# Fitting a minibinder to an aromatic patch on a DUF1569 protein

A phenylalanine at the start of a helix, flanked by tryptophans and other phenylalanines, marks the site considered here. It belongs to the target, a DUF1569 domain-containing protein from Flavobacteriia. Every structure and outcome below comes from computation, and none from measurement.

Target sequence: MQALKKLENQLAELHSYIELGNQNANNVSKVGTYWHIDHSLNVIKGIIQTLEESNPKNYAPKFSFWKWVVMTFKTIPRGKGKAPKQTLSAQEATHNSLLEKHASTIEEVAEIPAIDENKIFKHPLFGWMKKKETVKFITIHTHHHLKIIRDIVKKN

Starting minibinder, 68 residues: QINLTPAQRAAALRLSRILLRMGIRDGRKEGVSAREVRASAREMLYAMGLDSIARLLFPNGADADDDD

The two are predicted to dock like this:
């Protein structure tokens, strides 16, 4: 799966930014790089868990122009098209907490091929997506935050 | 609701027409009717607070077939 390899590469890049330490550039983002890394990992983990627990019989897709725009142009406008925040932690992200979360995320991503192709995820704006589309969305969402992280690092 | 200057509104409308045509063509490849694509695009514009663009783009609602 081409999207899976992209996600693995994105995880390696996230790891490199963990090692650079938490950085801030208020004119780029109101939160630092560790927030973006933590948020990205939480979304990846939460979506994988949702796919694993899903019942394919609930699949009821409806066309979403939001989904079409995001999937076609592979971009999420900053400050718009909010992703679900079900997996957000109340605790501040630290170097050690991010390394631990990153390592467990790698293990969970490695299990994606074993998930049935008909497993589903309901995005609040896109509606129901099967595994293949869902993993593609994960890469687009992770790319969005990596772009913000890169911009923060460039200002430092 | 988002307040746009006249120039911003004209540009947003032009972009919206282009994206809508592209979405309708791609939707046809997947068996989605133009009316369904228009309805979803209209819903998106209102959700973004672009009400004036939605009214200009869909003066008779999403059921009208006025794309070309």
């Amino acid at each position: 799966m081409q999207a899976l390899k992209k996600l693995e590469n994105q995880l390696a890049e996230l790891h490199s930014y963990i090692e650079l330490g938490n950085q801030n550039a208020n004119n780029v983002s109101k939160v630092g790089t560790y927030w973006h890394i933590d948020h990205s990992l939480n979304v990846i983990k939460g979506i994988i868990q949702t796919l694993e627990e899903s019942n394919p019989k609930n699949y009821a897709p409806k066309f979403s122009f939001w989904k079409w725009v995001v999937m076609t142009f592979k971009t999420i406008p900053r400050g718009k098209g909010k992703a679900p925040k079900q997996t957000l932690s109340a605790q501040e992200a630290t170097h050690n907490s991010l390394l631990e979360k990153h390592a467990s995320t790698i293990e969970e991503v490695a299990e994606i091929p074993a998930i049935d192709e008909n497993k589903i995820f309901k995005h609040p704006l896109f509606g129901w997506m099967k595994k293949k589309e869902t993993v593609k969305f994960i890469t687009i969402h992770t790319h969005h935050h990596l772009k913000i992280i890169r911009d923060i690092v460039k200002k430092n | 609701q988002i307040n746009l200057t006249p120039a911003q509104r004209a540009a947003a409308l032009r972009l919206s027409r282009i994206l809508l045509r592209m979405g309708i063509r791609d939707g046809r490849k997947e068996g989605v009717s133009a009316r369904e694509v228009r309805a979803s695009a209209r819903e998106m514009l209102y959700a973004m607070g672009l009400d004036s663009i939605a009214r200009l783009l869909f003066p008779n609602g999403a059921d009208a077939d006025d794309d070309d």

That phenylalanine is the target's Phe65. Around it lie Phe63 and Ser64 in a loop, and Trp66, Trp68, Thr72 and Phe73 in helical structure. In the starting model, the binder's first helix meets Trp68 and Phe73, while its second covers Phe63 through Trp66. Each round makes replacements in the baseline, the best design so far, and is judged against it.

Round 1. Ser40Leu and Ala41Leu alter neighbours in the binder's second helix. Ser40 lies against target Phe63, Ser64 and Phe65 and hydrogen-bonds to the Phe65 backbone; Ala41 also touches Phe65. The modelled interface deteriorates sharply, and no reliable pose emerges. Leucine cannot supply serine's side-chain hydrogen bond and may crowd the site, though either replacement could be responsible.

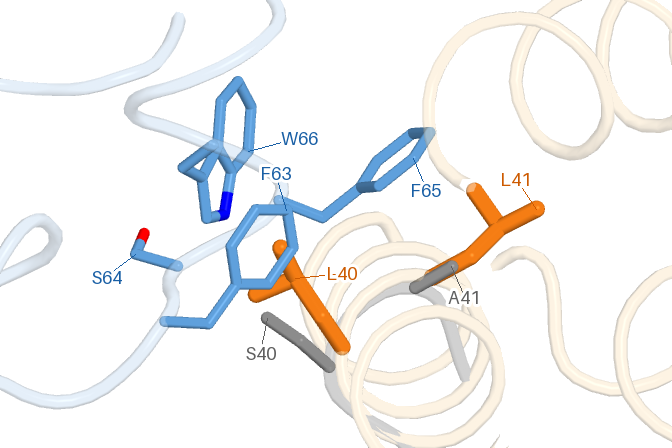
Ser40Leu and Ala41Leu laid onto the earlier pose, with old side chains gray, new ones orange, and target Phe63, Ser64, Phe65 and Trp66 blue. The close-ups each come from a single predicted structure, whose polar contacts are dashed; the text goes by what most predictions agree on, which may be fewer bonds.

Round 2. Ile2Tyr changes a binder loop residue with no steady target contact, and Gly23Ala a first-helix residue that only grazes target Phe65 and Trp68. The pair outperforms the starting design in silico and becomes the baseline. Ala23 now rests against both aromatic residues and Tyr2 reaches target Lys80, although binder Val37 loses touch with Phe65. Alanine's methyl group plausibly fills a gap and steadies the helix, but this round cannot divide the credit.

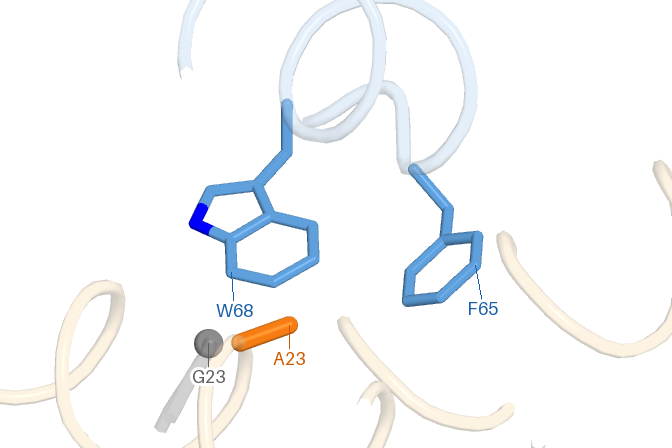
Gly23Ala beside target Phe65 and Trp68.

Round 3. Asp26Glu lengthens the first-helix side chain that hydrogen-bonds to target Trp68. The predicted effect is strongly negative, leaving the binder's placement uncertain. Since the charge is unchanged, the likely problem is geometry: an extra methylene may carry the carboxylate out of line with the indole NH.

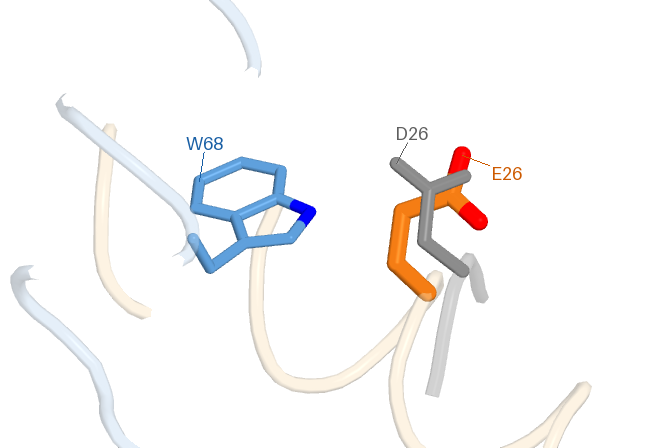
Asp26Glu beside target Trp68.

Round 4. In the baseline, Glu36 of the second helix leans on target Phe63 and hydrogen-bonds to its backbone. With Glu36Ile, the design underperforms by a wide margin in silico. Ile36 only brushes Phe63, and the hydrogen bond is gone. Glutamate may offer a combination of reach and polarity that a branched hydrocarbon lacks.

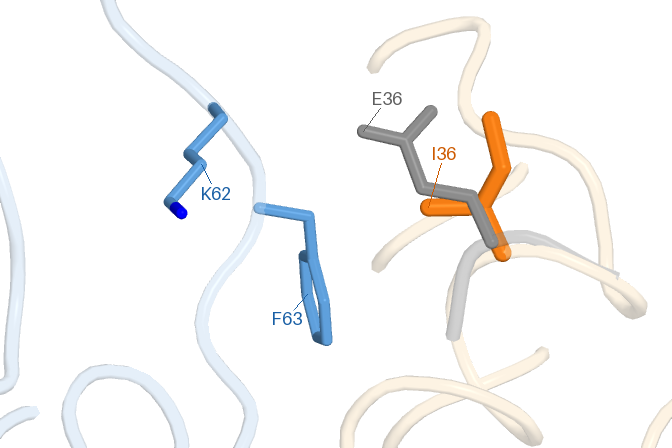
Glu36Ile with target Lys62 and Phe63.

Round 5. Leu19Asp and Leu20Lys put charges into the first helix, where Leu19 contacts target Trp68 and Phe73 and Leu20 skims Phe65. The modelled interface deteriorates severely, and the binder has no dependable placement. Charged groups are costly to withdraw from water, which probably makes them poor substitutes for leucine beside these rings. Their separate effects are unknown.

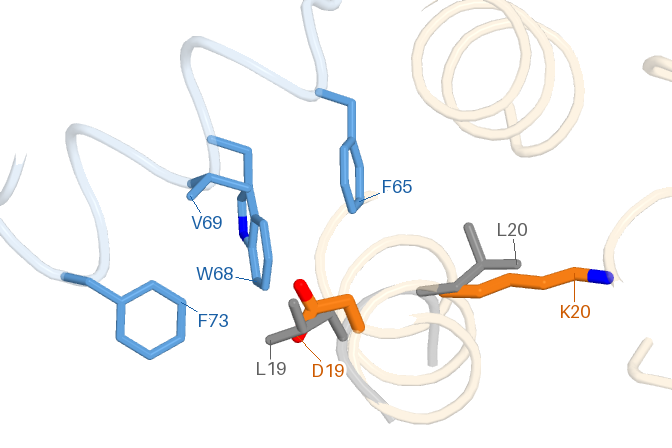
Leu19Asp and Leu20Lys laid onto the earlier pose, with target Phe65, Trp68, Val69 and Phe73.

Round 6. Val32Ile enlarges a binder loop residue touching target Phe63, while Ala41Asp changes a second-helix residue touching Phe65. Together they have a large negative predicted effect. Both new residues retain those contacts and binder Val37 regains Phe65, but Tyr2 loses target Lys80. These contacts hardly explain so large a drop; a carboxylate against the Phe65 ring is one possible cause, though Ile32 cannot be cleared.

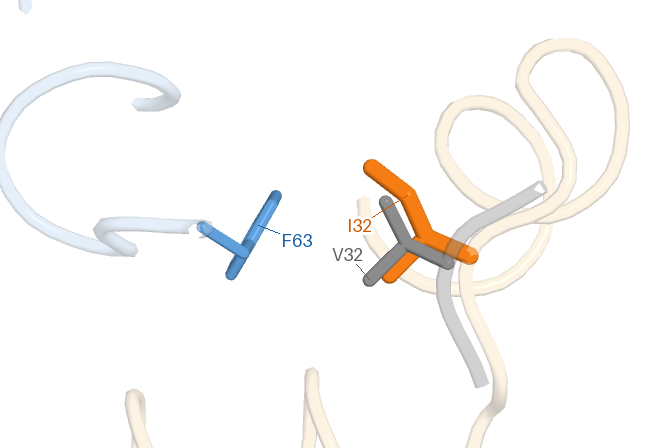
Val32Ile beside target Phe63.

Round 7. Tyr2Ile removes the loop tyrosine lying against target Lys80, and Met48Asn replaces a second-helix residue lying against Trp66. The predicted effect is about neutral, so the round 2 baseline stays. Ile2 finds no steady partner, while Asn48 gives up Trp66 and hydrogen-bonds to Lys80. The polar contact may offset the lost packing, or the two replacements may cancel.

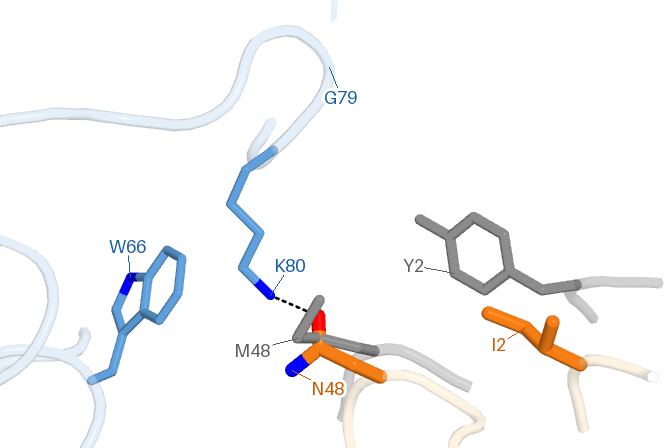
Met48Asn and Tyr2Ile with target Trp66, Gly79 and Lys80.

Round 8. Leu20Ser shrinks a first-helix residue that has only glancing contact with target Phe65. The variant underperforms in silico. Ser20 grazes Phe65 much as leucine does, while binder Tyr2 parts from target Lys80. Leucine favors helices more than serine does, so its contribution may lie in supporting the binder's own fold.

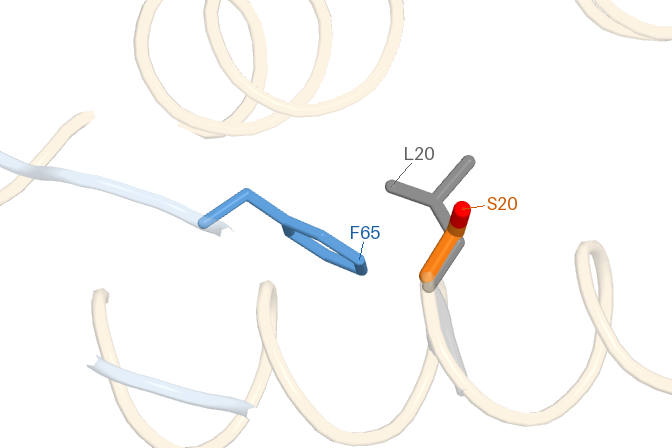
Leu20Ser near target Phe65.

Round 9. Ala41Gln puts a longer, neutral side chain where the second helix meets target Phe65. The modelled interface improves, and Gln41 joins Tyr2 and Ala23 in the baseline. Gln41 maintains the contact, and binder Leu19 and Val37 now reach Phe65 too. Glutamine can plausibly lay its methylenes along the ring while turning its amide toward water, an arrangement less available to the short, charged aspartate of round 6.

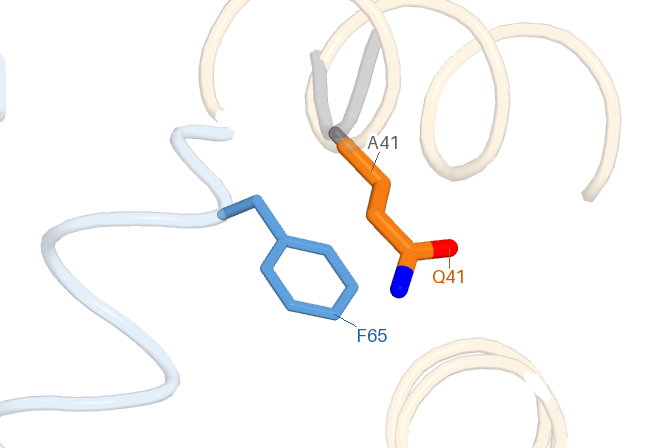
Ala41Gln beside target Phe65.

Round 10. Gln41Phe and Met44Ile both fall in the second helix, where Gln41 touches target Phe65 and Met44 spans Phe65 and Trp66. In silico, the variant greatly underperforms the new baseline and yields no trustworthy pose. A rigid ring and a branched side chain may fit less readily than the flexible residues they replace, but neither is tested alone.

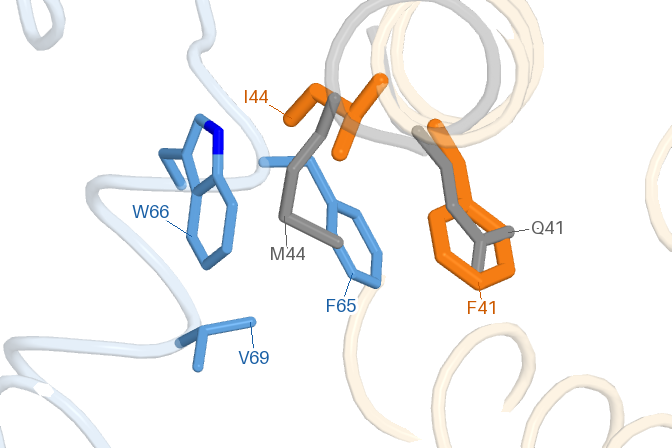
Met44Ile and Gln41Phe with target Phe65, Trp66 and Val69.

Round 11. Glu36Arg reverses the charge of a second-helix residue that, in this baseline, simply rests on target Phe63. The modelled interface deteriorates steeply, with no well-defined arrangement of the partners. Repulsion from the neighbouring target Lys62 is conceivable, although the baseline shows no salt bridge between that lysine and Glu36.

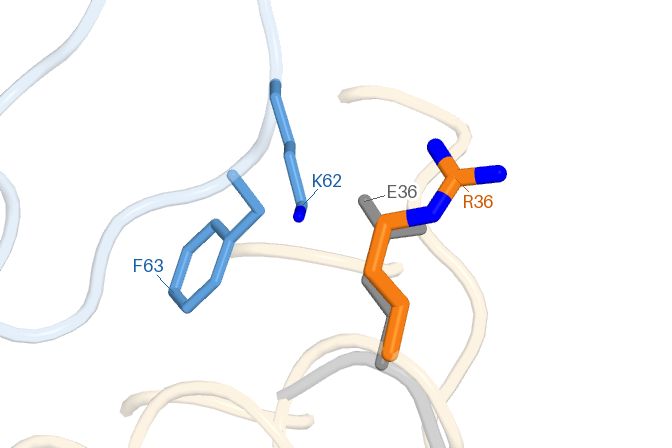
Glu36Arg laid onto the earlier pose, with target Lys62 and Phe63.

Round 12. Glu36Met exchanges the same glutamate beside target Phe63 for an uncharged side chain of similar length. The predicted effect is negative and large, and the binder cannot be placed with confidence. Isoleucine, arginine and methionine all lack the carboxylate, suggesting that this group matters in a way the packing contact does not reveal.

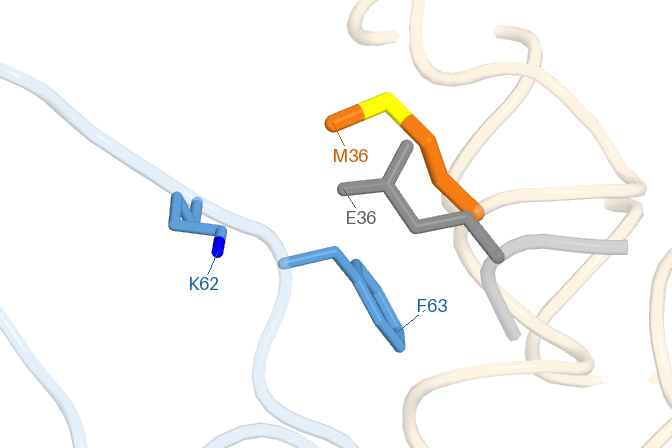
Glu36Met with target Lys62 and Phe63.

Round 13. Ser40Asp replaces the second-helix serine that touches target Phe63 and Phe65 and hydrogen-bonds to the Phe65 backbone. The design underperforms heavily in silico, without a credible pose. Aspartate can accept hydrogen bonds, but it is probably too large or too strongly hydrated for a spot so near the target's main chain.

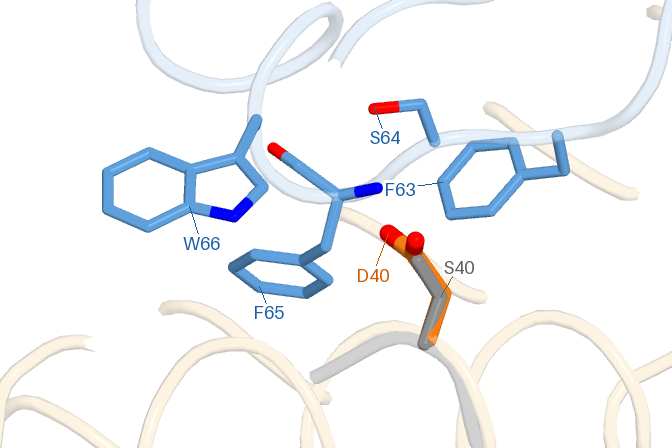
Ser40Asp laid onto the earlier pose, with target Phe63, Ser64, Phe65 and Trp66.

Round 14. Ser40Ile and Met48Trp add nonpolar bulk to the second helix, at the serine bonded to the target's Phe65 backbone and the methionine touching Trp66. The modelled interface deteriorates greatly, and no reliable complex results. Every larger residue tried at position 40 accompanies such a loss, which points toward Ile40, though the new tryptophan may contribute.

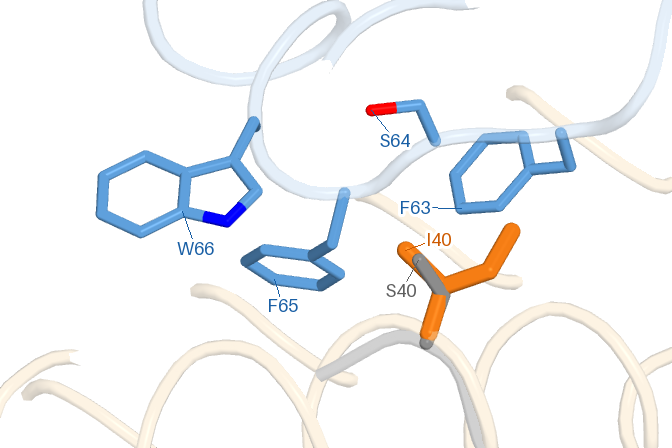
Ser40Ile laid onto the earlier pose, with target Phe63, Ser64, Phe65 and Trp66.

Round 15. Asp26Pro replaces the first helix's hydrogen-bond partner for target Trp68. A strongly negative predicted effect follows, and the pose becomes uncertain. Proline has no side-chain acceptor and tends to disrupt helices. Taken with the glutamate result, this suggests a need for an acceptor at just the distance aspartate provides.

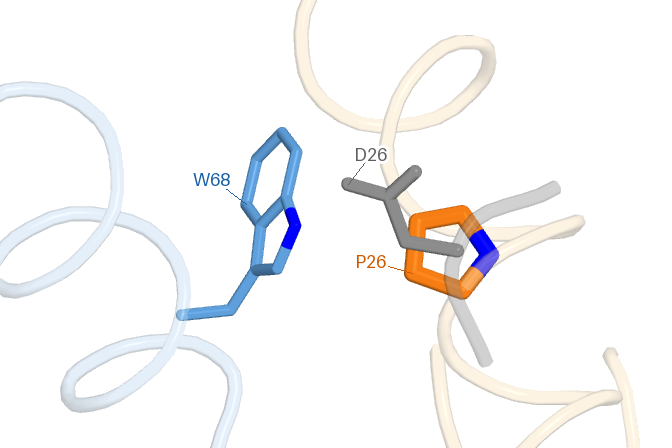
Asp26Pro beside target Trp68.

Round 16. Met22Arg changes a first-helix residue lying against target Trp68. The variant underperforms severely in silico, with no convincing placement on the target. Although arginine can stack on tryptophan in other settings, this position seems better suited to methionine's flexible, uncharged chain.

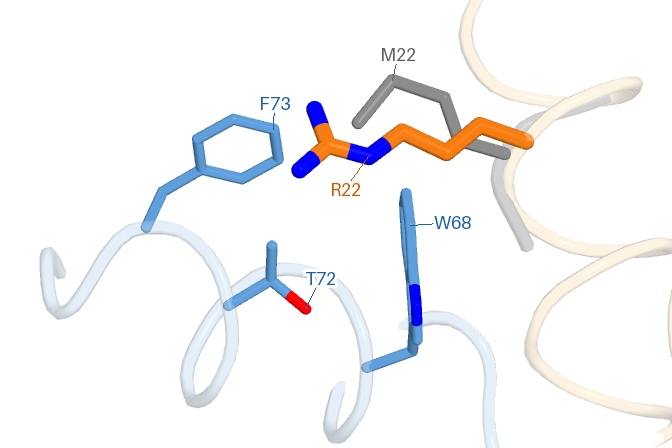
Met22Arg laid onto the earlier pose, with target Trp68, Thr72 and Phe73.

Round 17. Tyr2Ile, this time alone, restores the original loop residue where tyrosine now only brushes target Lys80. The predicted effect is positive, and Ile2 enters the baseline. It makes no steady target contact, so the contacts do not explain the gain. The result suggests that Gly23Ala was the useful half of round 2, although the background has since changed.

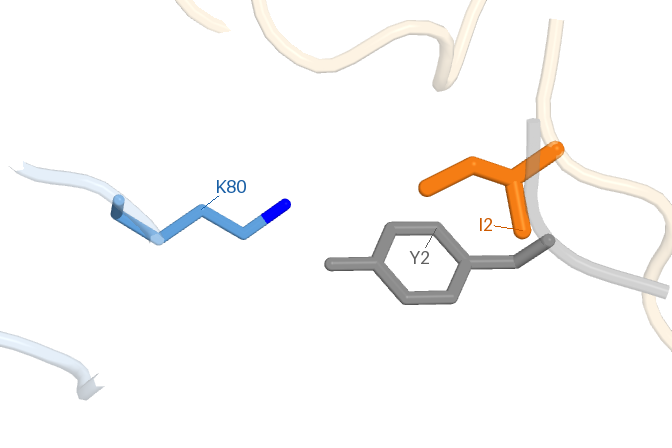
Tyr2Ile with target Lys80.

Round 18. Ala23Phe introduces a ring where the first helix's alanine meets target Phe65 and Trp68. The modelled interface deteriorates drastically, and the binder's position is no longer well determined. A space that accommodates a methyl group probably cannot take a benzyl group without pushing the partners apart.

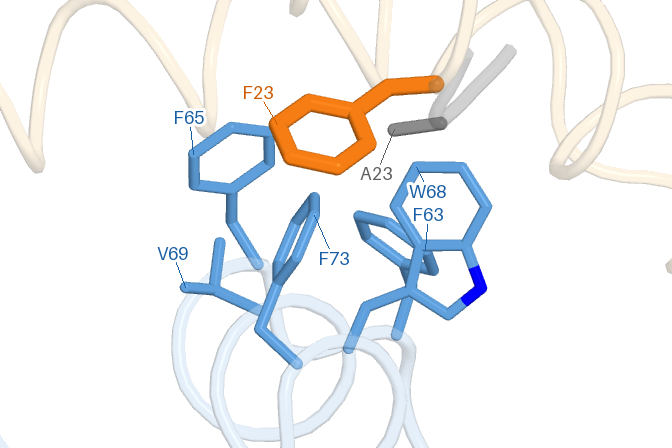
Ala23Phe among target Phe63, Phe65, Trp68, Val69 and Phe73.

Round 19. Met22Leu alters a first-helix contact with target Trp68, and Val32Thr a loop contact with target Phe63. The pair underperforms by a large margin in silico. Neither new residue holds a steady target contact, and the binder shifts on the target. Leucine's shorter reach or threonine's polar hydroxyl could each loosen the fit against a ring; the round does not distinguish them.

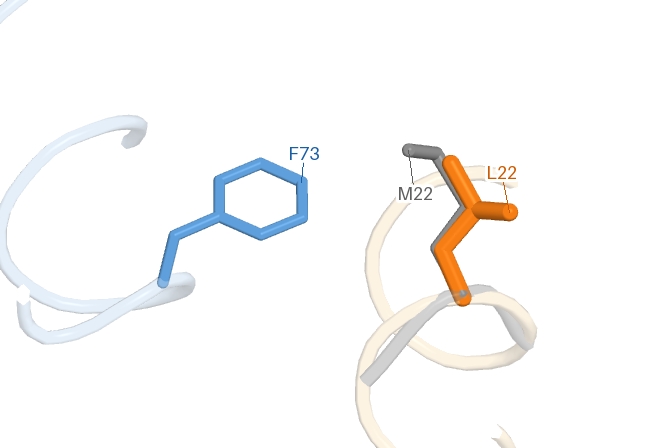
Met22Leu with target Phe73, the old binder laid onto the new pose.

The best design overall is the baseline from round 17. It differs from the start only by Gly23Ala and Ala41Gln, yet far outperforms it in silico, and its interface is predicted with confidence.

Final sequence: QINLTPAQRAAALRLSRILLRMAIRDGRKEGVSAREVRASQREMLYAMGLDSIARLLFPNGADADDDD

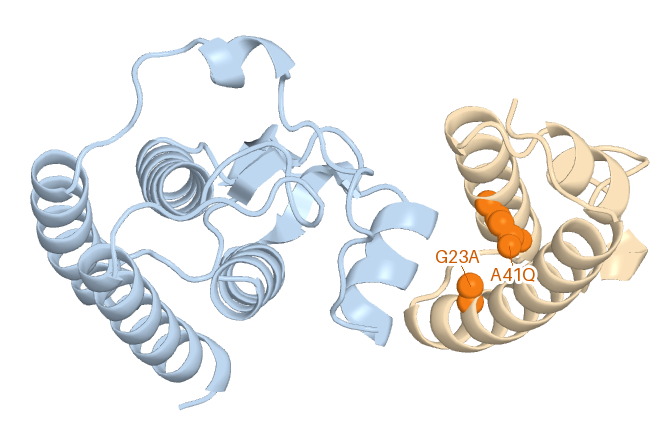
The whole final complex, with the target pale blue, the binder pale orange, and the changed side chains, Ala23 and Gln41, as orange spheres.

For this target, the predictions favor a binder that surrounds Phe65 with closely fitted, uncharged side chains. Binder Leu19, Ala23, Val37, Gln41 and Met44 supply that packing. Position 23 appears to call for something as small as alanine, whereas position 41 benefits from glutamine's flexible length. Nonpolar residues cover the target's other rings: Val32 and Val37 meet Phe63, Met44 and Met48 meet Trp66, Met22 meets Trp68, and Leu19 extends to Trp68 and Phe73. Val37 is never varied, and position 48 may tolerate asparagine.

The predictions also favor short hydrogen-bonding side chains on the binder, with Ser40 addressing the Phe65 backbone and Asp26 addressing Trp68. Glu36 and Leu20 are worth retaining even though neither is a steady contact in the final model. The things to avoid are bulk at positions 23 and 40, a longer acid or proline at 26, loss of the carboxylate at 36, and new charges against the rings. Aromatic as the site is, every variant that adds a ring to the binder's helices underperforms in silico; the modelled interface does best with small or flexible side chains fitted around the rings the target already has.